Mutating an antibody Fv against a DUF6894 domain-containing protein

The target is a DUF6894 domain-containing protein from Rubellimicrobium, or possibly one domain of it: MPRYFFNIEGGPYAESADGTDLKGPEEARAAAVTLAGEMLKGIDGQFWGEPEWRLHVTDQQGATACTLPITGTMGGA

The starting Fv, with heavy (HC) and light (LC) chains each numbered sequentially: VH: EVQLLESGGGLVQPGGSLRLSCAASGFPFRLFPMNWVRQAPGKGLEWVSSISSSGGSTYYADSLKGRFTISRDNSKNTLYLQMNSLRAEDTAVYYCARDLFNTPIIWGQGTLVTVSS VL: QSVLTQPPSASGTPGQRVTISCTGTSSLIGEGNYVSWYQQLPGTAPKLLIYGNRFRYSGVPNRFSGSKSGTSASLAISGLRSEDFADYYCGTYDSSERSDVFGGGTRLEIK

All structures and binding outcomes here are computed predictions, untested by experiment.

Q: HC Leu100, in CDR-H3, packs against target Tyr13 and Glu38. What happens when it becomes Ala?

A: Predicted binding is much weaker, and the mutant has no reliable docked position. Alanine's methyl group is probably too short to cover the surface that leucine covers. The starting Fv remains the working design.

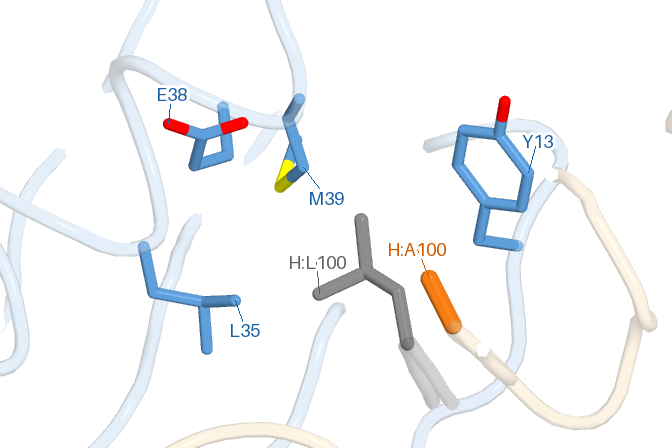
HC Leu100 to Ala near Tyr13, Leu35, Glu38 and Met39, with the old side chain gray, the new one orange and target residues blue. Each close-up shows one of several predicted models, with close polar atoms joined by dashes; the text follows the consensus of the predictions, so the two can differ.

Q: HC Arg30 forms a salt bridge with target Glu27, HC Tyr59 packs against and hydrogen-bonds to target Asp18, and LC Tyr34 rests on target Tyr13 and Ala14. What follows from HC Arg30 to Phe, HC Tyr59 to Ile and LC Tyr34 to Glu?

A: The mutant is dropped, with far weaker predicted binding and an uncertain placement. Putting a charge where an aromatic ring packed may be costly, but the three mutations cannot be judged separately.

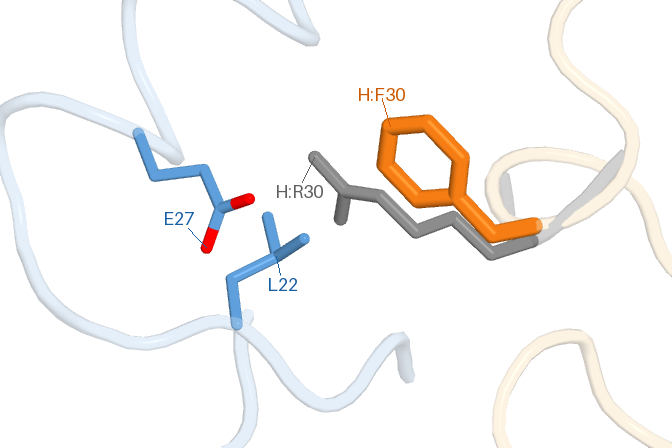
HC Arg30 to Phe, overlaid on the earlier design's pose, near target Leu22 and Glu27.

Q: HC Ser54 touches and hydrogen-bonds to target Asp21, HC Leu100 lies against target Tyr13 and Glu38, and LC Phe55 covers target Pro12, Ile43 and Glu50. How do HC Ser54 to Glu, HC Leu100 to Phe and LC Phe55 to Tyr fare?

A: Predicted binding is stronger, and this becomes the working design. HC Glu54 forms a salt bridge with target Arg3, although it sits near the like charge of Asp21. HC Phe100 keeps the leucine's partners and adds target Ile8, Leu35 and Met39, while neighboring HC Phe101 trades target Met39 for Asn7. LC Tyr55 extends its packing to target Gln46 and Trp53 and hydrogen-bonds to Glu50. Fuller hydrophobic packing and the new polar pairings could each contribute.

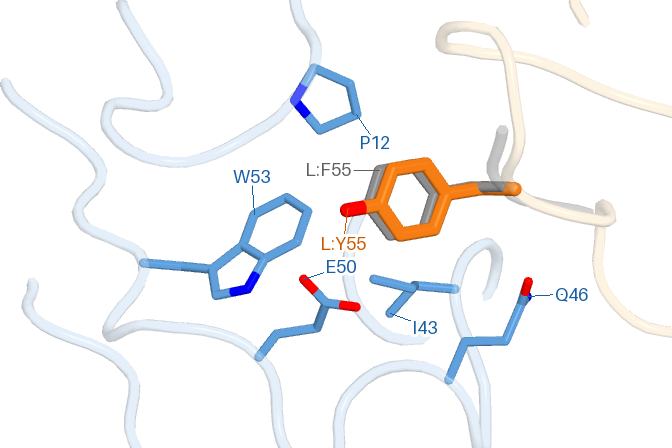
LC Phe55 to Tyr among target Pro12, Ile43, Gln46, Glu50 and Trp53.

Q: HC Pro28, in CDR-H1, packs against target Thr34. What does HC Pro28 to Thr do?

A: It makes predicted binding stronger and is carried forward. The threonine only grazes target Thr34, so contacts do not explain the gain. Removing proline's backbone constraint may let the loop settle better.

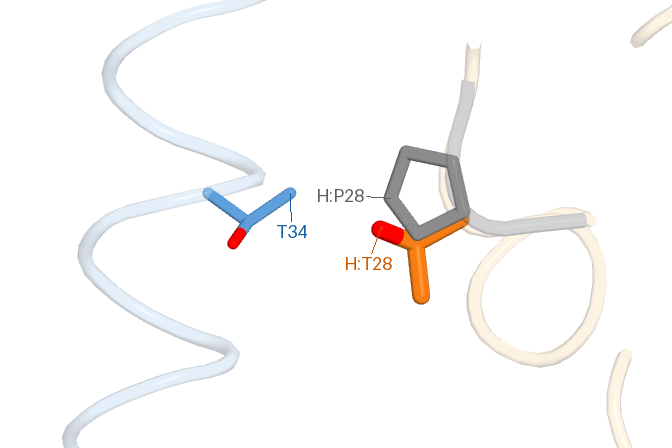
HC Pro28 to Thr beside target Thr34.

Q: LC Tyr51, a framework residue, packs against target Tyr13 and Gly42 and hydrogen-bonds to the Ile43 backbone. LC Ser58 packs against target Gly42 and Asp44, with a backbone hydrogen bond to the first and a side-chain one to the second. LC Arg98 pairs with target Asp18. What comes of LC Tyr51 to Lys, LC Ser58 to Arg and LC Arg98 to Asn?

A: Predicted binding is much weaker, so none is kept. LC Lys51 stays on target Tyr13 and gains a salt bridge with Glu15, but leaves Gly42 and Ile43. LC Arg58 holds target Gly42 but loses Asp44, and LC Asn98 makes no lasting contact. The new salt bridge apparently cannot offset the combined losses.

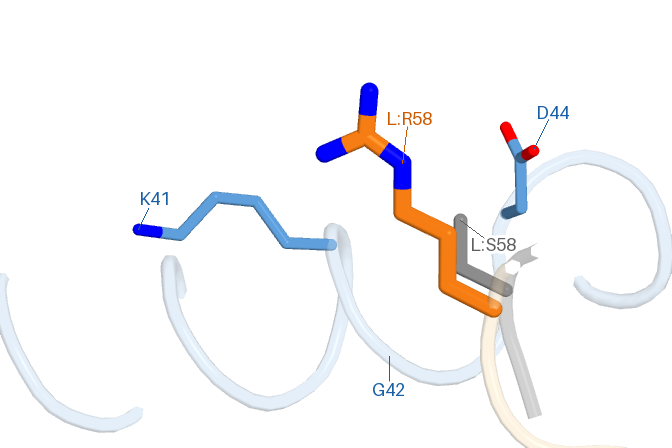
LC Ser58 to Arg near target Lys41, Gly42 and Asp44.

Q: In CDR-H2, HC Ser52 touches target Asp18, and HC Ser53 hydrogen-bonds to target Thr20 and the Gly19 backbone. HC Phe100 lies among target Ile8, Tyr13, Leu35, Glu38 and Met39. What is the effect of HC Ser52 to Asn, HC Ser53 to Ala and HC Phe100 to Val?

A: Far weaker binding is predicted, with no dependable pose, and the working design stands. Alanine lacks serine's hydroxyl, and valine fills less space than phenylalanine. Either could matter, as could the larger asparagine.

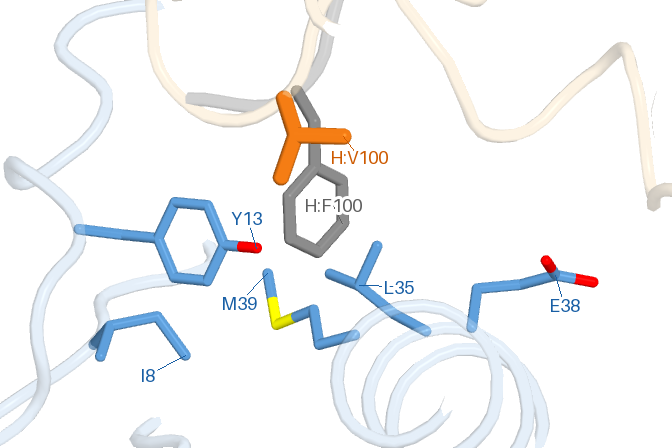
HC Phe100 to Val among target Ile8, Tyr13, Leu35, Glu38 and Met39.

Q: LC Gly52, in CDR-L2, just brushes target Pro12. What happens with LC Gly52 to Arg?

A: Predicted binding becomes much weaker, and the glycine stays. The arginine packs against target Pro12 and Tyr13, but across the interface HC Glu54 loses target Arg3, HC Ser57 loses its hydrogen bond to target Asp18, and HC Phe100 loses target Ile8. A bulky side chain here probably nudges the whole Fv out of position.

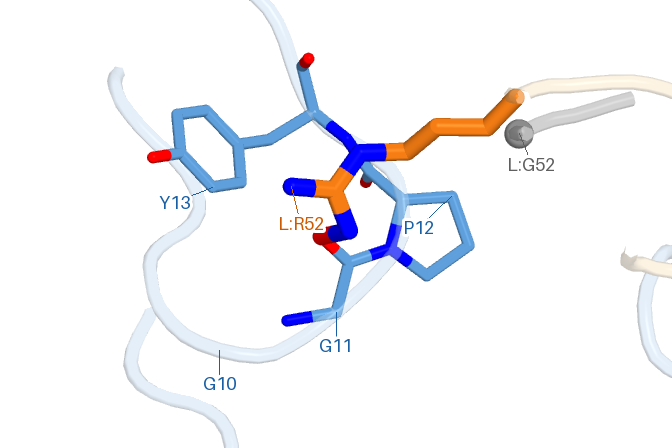
LC Gly52 to Arg beside target Gly10, Gly11, Pro12 and Tyr13.

Q: HC Ser53 bonds to target Gly19 and Thr20, and HC Phe100 fills the patch around target Ile8 and Met39. LC Tyr55 packs against target Pro12, Ile43, Gln46 and Glu50, also hydrogen-bonding to the last. How do HC Ser53 to Ala, HC Phe100 to Leu and LC Tyr55 to His compare?

A: This mutant is set aside, since predicted binding is far weaker and its docking is unsure. The starting Fv docks with leucine at HC 100, so that reversion alone is an unlikely cause. The missing serine hydroxyl and the smaller, more polar histidine ring are both suspects.

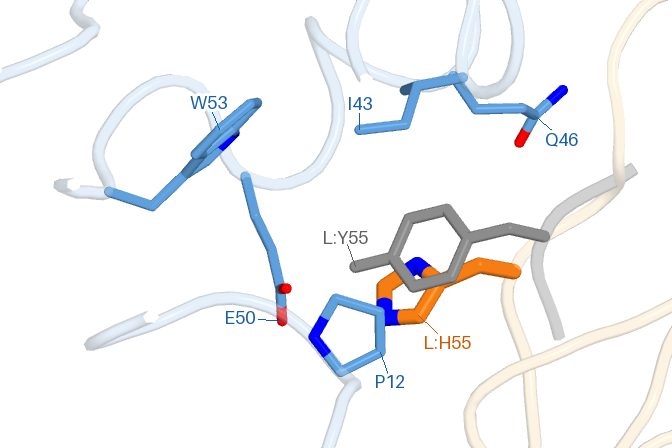
LC Tyr55 to His among target Pro12, Ile43, Gln46, Glu50 and Trp53.

Q: HC Phe101 packs against target Phe6, Asn7, Ile8 and Tyr13, LC Tyr34 against target Pro12, Tyr13 and Ala14, and HC Ser53 bonds to target Gly19 and Thr20. What results from HC Ser53 to Gly, HC Phe101 to Met and LC Tyr34 to Met?

A: Predicted binding is much weaker, no trustworthy complex emerges, and the mutations are discarded. Flexible methionines may replace flat rings poorly around target Tyr13. This mutant also lacks the HC Ser53 hydroxyl, so the cause is unresolved.

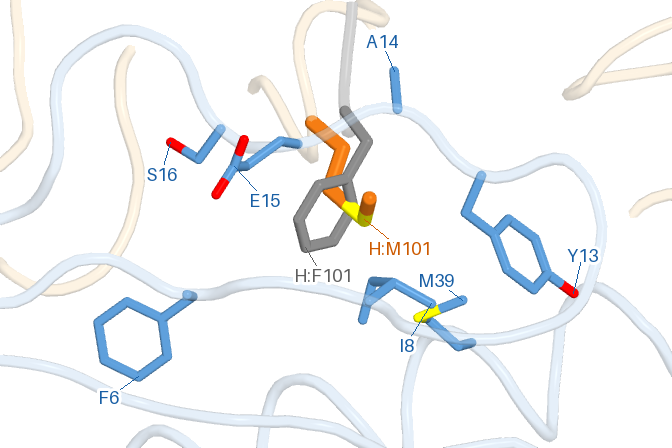
HC Phe101 to Met near target Phe6, Ile8, Tyr13, Ser16 and Met39.

Q: LC Tyr57, in CDR-L2, lies against target Gly42. What does LC Tyr57 to Ala change?

A: The result is weaker predicted binding, and the tyrosine is retained. Alanine has no stable contact with the target. Neighboring LC Ser58 also loses its packing and backbone bond with target Gly42, although LC Tyr51 picks up a bond to that backbone. The ring probably both covers the glycine and steadies its own loop.

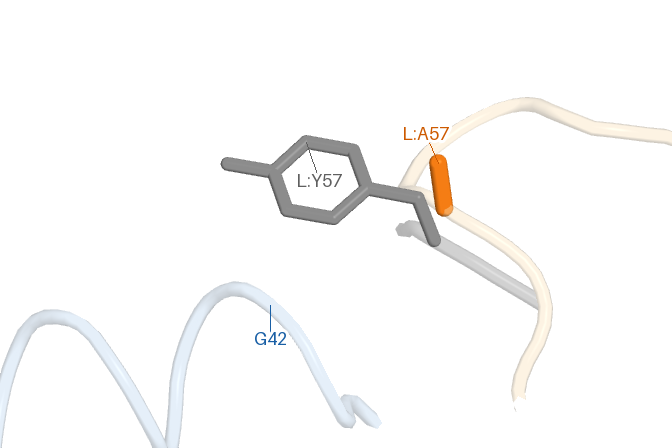
LC Tyr57 to Ala beside target Gly42.

Q: LC Tyr51 touches target Tyr13 and Gly42 and bonds to the Ile43 backbone. How does LC Tyr51 to Met fare?

A: Predicted binding is weaker, leaving the working design unchanged. Methionine keeps only target Tyr13. The heavy chain's contacts shift too, with HC Asn102 gaining bonds to target Glu15 and Ser16 while HC Ser57 and HC Tyr59 lose theirs to target Asp18. Tyrosine likely suits this spot because its ring spans the gap and its hydroxyl reaches the target backbone.

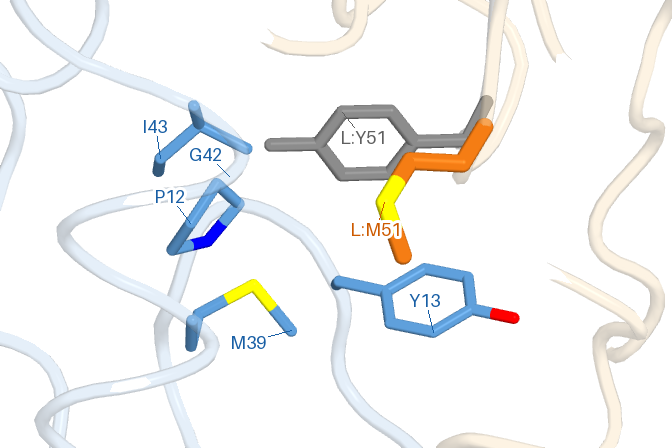
LC Tyr51 to Met near target Pro12, Tyr13, Met39, Gly42 and Ile43.

Q: LC Tyr51 links target Tyr13 with Gly42 and Ile43, LC Gly52 skims target Pro12, and LC Ser58 bonds to target Gly42 and Asp44. What follows from LC Tyr51 to Phe, LC Gly52 to Arg and LC Ser58 to Pro?

A: With much weaker predicted binding, the mutant is not adopted. LC Phe51 packs against target Gly42 and Ile43 but has no hydroxyl to bond with. LC Pro58 touches target Gly42 but lacks both serine's hydroxyl and its backbone NH. LC Arg52 bonds to the target Pro12 backbone while heavy-chain contacts with target Arg3 and Asp18 disappear. That arginine is very costly alone and could account for the result.

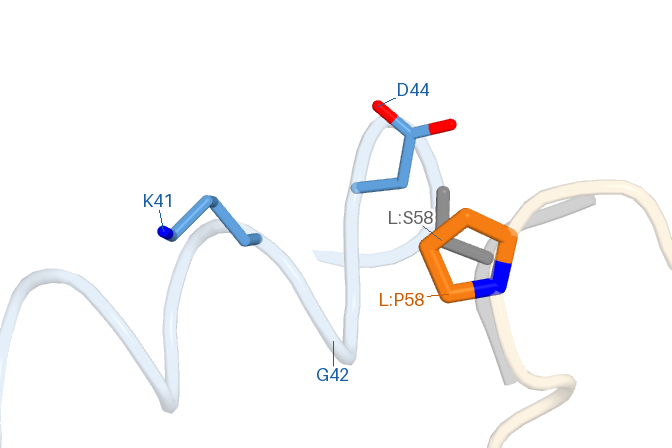
LC Ser58 to Pro near target Lys41, Gly42 and Asp44.

Q: HC Arg30 pairs with target Glu27, HC Leu31 rests on the target helix at Ala31 and Thr34, and LC Tyr51 contacts target Tyr13, Gly42 and Ile43. What about HC Arg30 to Lys, HC Leu31 to Gly and LC Tyr51 to Arg?

A: Predicted binding is far weaker and the pose is undetermined, so all three are left behind. Lysine preserves the charge, which makes the lost leucine packing and the replaced tyrosine likelier causes.

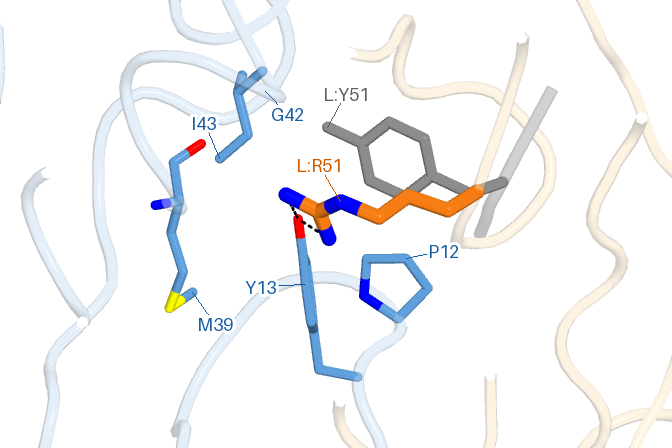
LC Tyr51 to Arg near target Pro12, Tyr13, Met39, Gly42 and Ile43.

Q: In CDR-H3, HC Arg98 forms a salt bridge with target Glu38, and HC Asn102 bonds to the target Glu15 backbone. LC Ser58 holds target Gly42 and Asp44. What do HC Arg98 to Tyr, HC Asn102 to Ser and LC Ser58 to Asn do?

A: They give much weaker predicted binding, without a credible docking, and are not kept. Tyrosine cannot balance the charge of target Glu38, and the other swaps change the reach of hydrogen-bonding groups. Their separate effects are unknown.

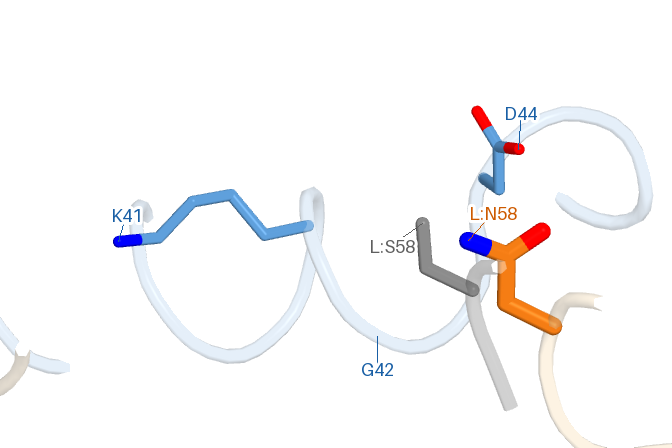
LC Ser58 to Asn near target Lys41, Gly42 and Asp44.

Q: LC Gly52 sits by target Pro12, the LC Arg56 backbone bonds to target Gln46, and LC Ser58 bonds to target Gly42 and Asp44. What is the outcome of LC Gly52 to Val, LC Arg56 to Tyr and LC Ser58 to Tyr?

A: The working design stays, as predicted binding is far weaker and the mutant cannot be placed reliably. Added bulk may keep CDR-L2 from approaching closely enough to make its backbone bonds.

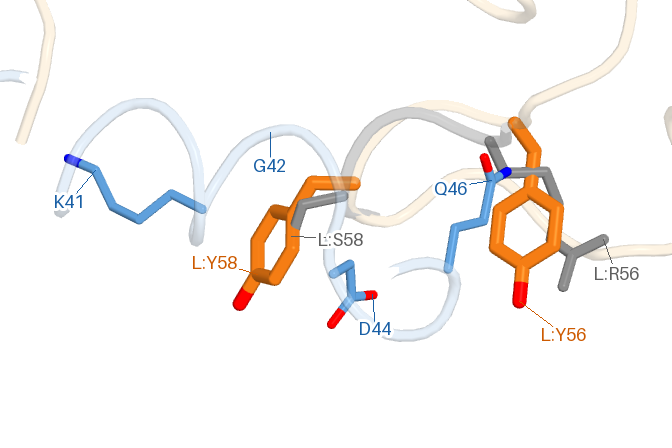
LC Ser58 to Tyr and LC Arg56 to Tyr near target Lys41, Gly42, Asp44 and Gln46.

Q: HC Arg30 forms a salt bridge with target Glu27, while HC Gly56 and HC Ile105 have no persistent target contact. What comes of HC Arg30 to Ser, HC Gly56 to Asp and HC Ile105 to Asp?

A: Predicted binding is stronger, and all three enter the working design. HC Asp56 takes over the salt bridge with target Arg3 from HC Glu54. HC Ser30 only grazes target Thr20, and HC Asp105 stays clear of the target. HC Leu31 now also packs against target Thr20 and Leu35, and HC Pro33 against target Asp18, which HC Ser52 and HC Ser57 release. The heavy chain may be seating more snugly, though no single mutation can be credited. The Glu27 salt bridge appears dispensable.

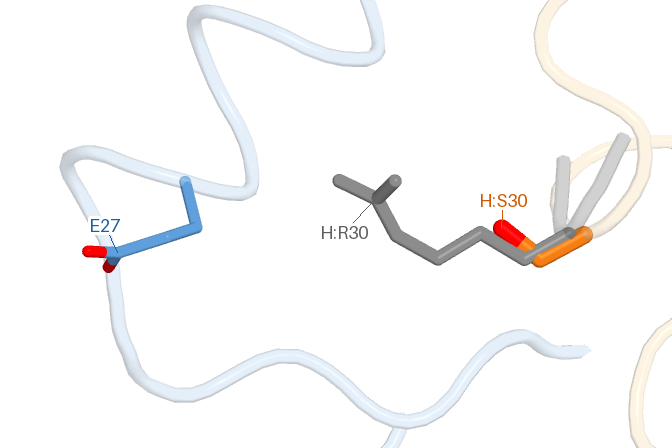
HC Arg30 to Ser near target Glu27.

The best design overall carries HC Thr28, Ser30, Glu54, Asp56, Phe100 and Asp105, plus LC Tyr55. Its predicted binding is much stronger than that of the starting Fv, and its interface is modelled with confidence.

Its sequence is: VH: EVQLLESGGGLVQPGGSLRLSCAASGFTFSLFPMNWVRQAPGKGLEWVSSISSEGDSTYYADSLKGRFTISRDNSKNTLYLQMNSLRAEDTAVYYCARDFFNTPDIWGQGTLVTVSS VL: QSVLTQPPSASGTPGQRVTISCTGTSSLIGEGNYVSWYQQLPGTAPKLLIYGNRYRYSGVPNRFSGSKSGTSASLAISGLRSEDFADYYCGTYDSSERSDVFGGGTRLEIK

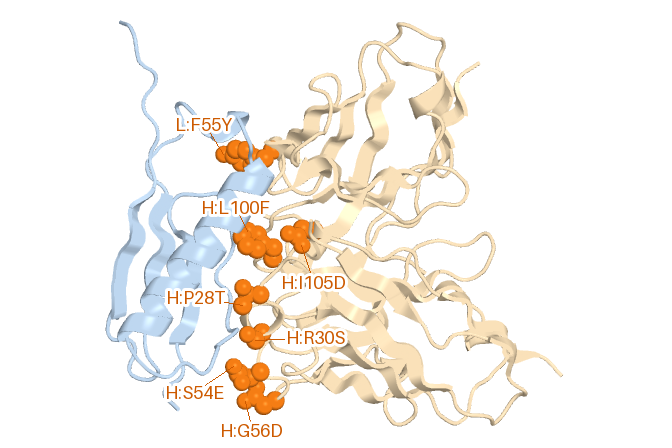
The final complex, with the target pale blue, the binder pale orange and side chains that differ from the start as orange spheres.

The predictions favor large hydrophobic side chains around target Ile8, Tyr13 and the Leu35 to Met39 helix, supplied by HC Phe100, HC Phe101 and LC Tyr34, with HC Leu31 and HC Phe32 along the helix. In the light chain, they favor tyrosines at 51, 55 and 57 against target Gly42, Ile43 and Glu50, and small residues at 52 and 58.

Around this core, the best model has HC Ser53 bonding to the target's Asp18 to Thr20 loop, an acid at HC 56 facing target Arg3, and arginines at HC 98 and LC 54 facing target Glu38 and Glu50. Support for these polar positions comes only from combined mutations or modelled contacts. The clearest things to avoid, by prediction, are a tiny side chain at HC 100, a bulky one at LC 52, and loss of the tyrosine at LC 51 or LC 57.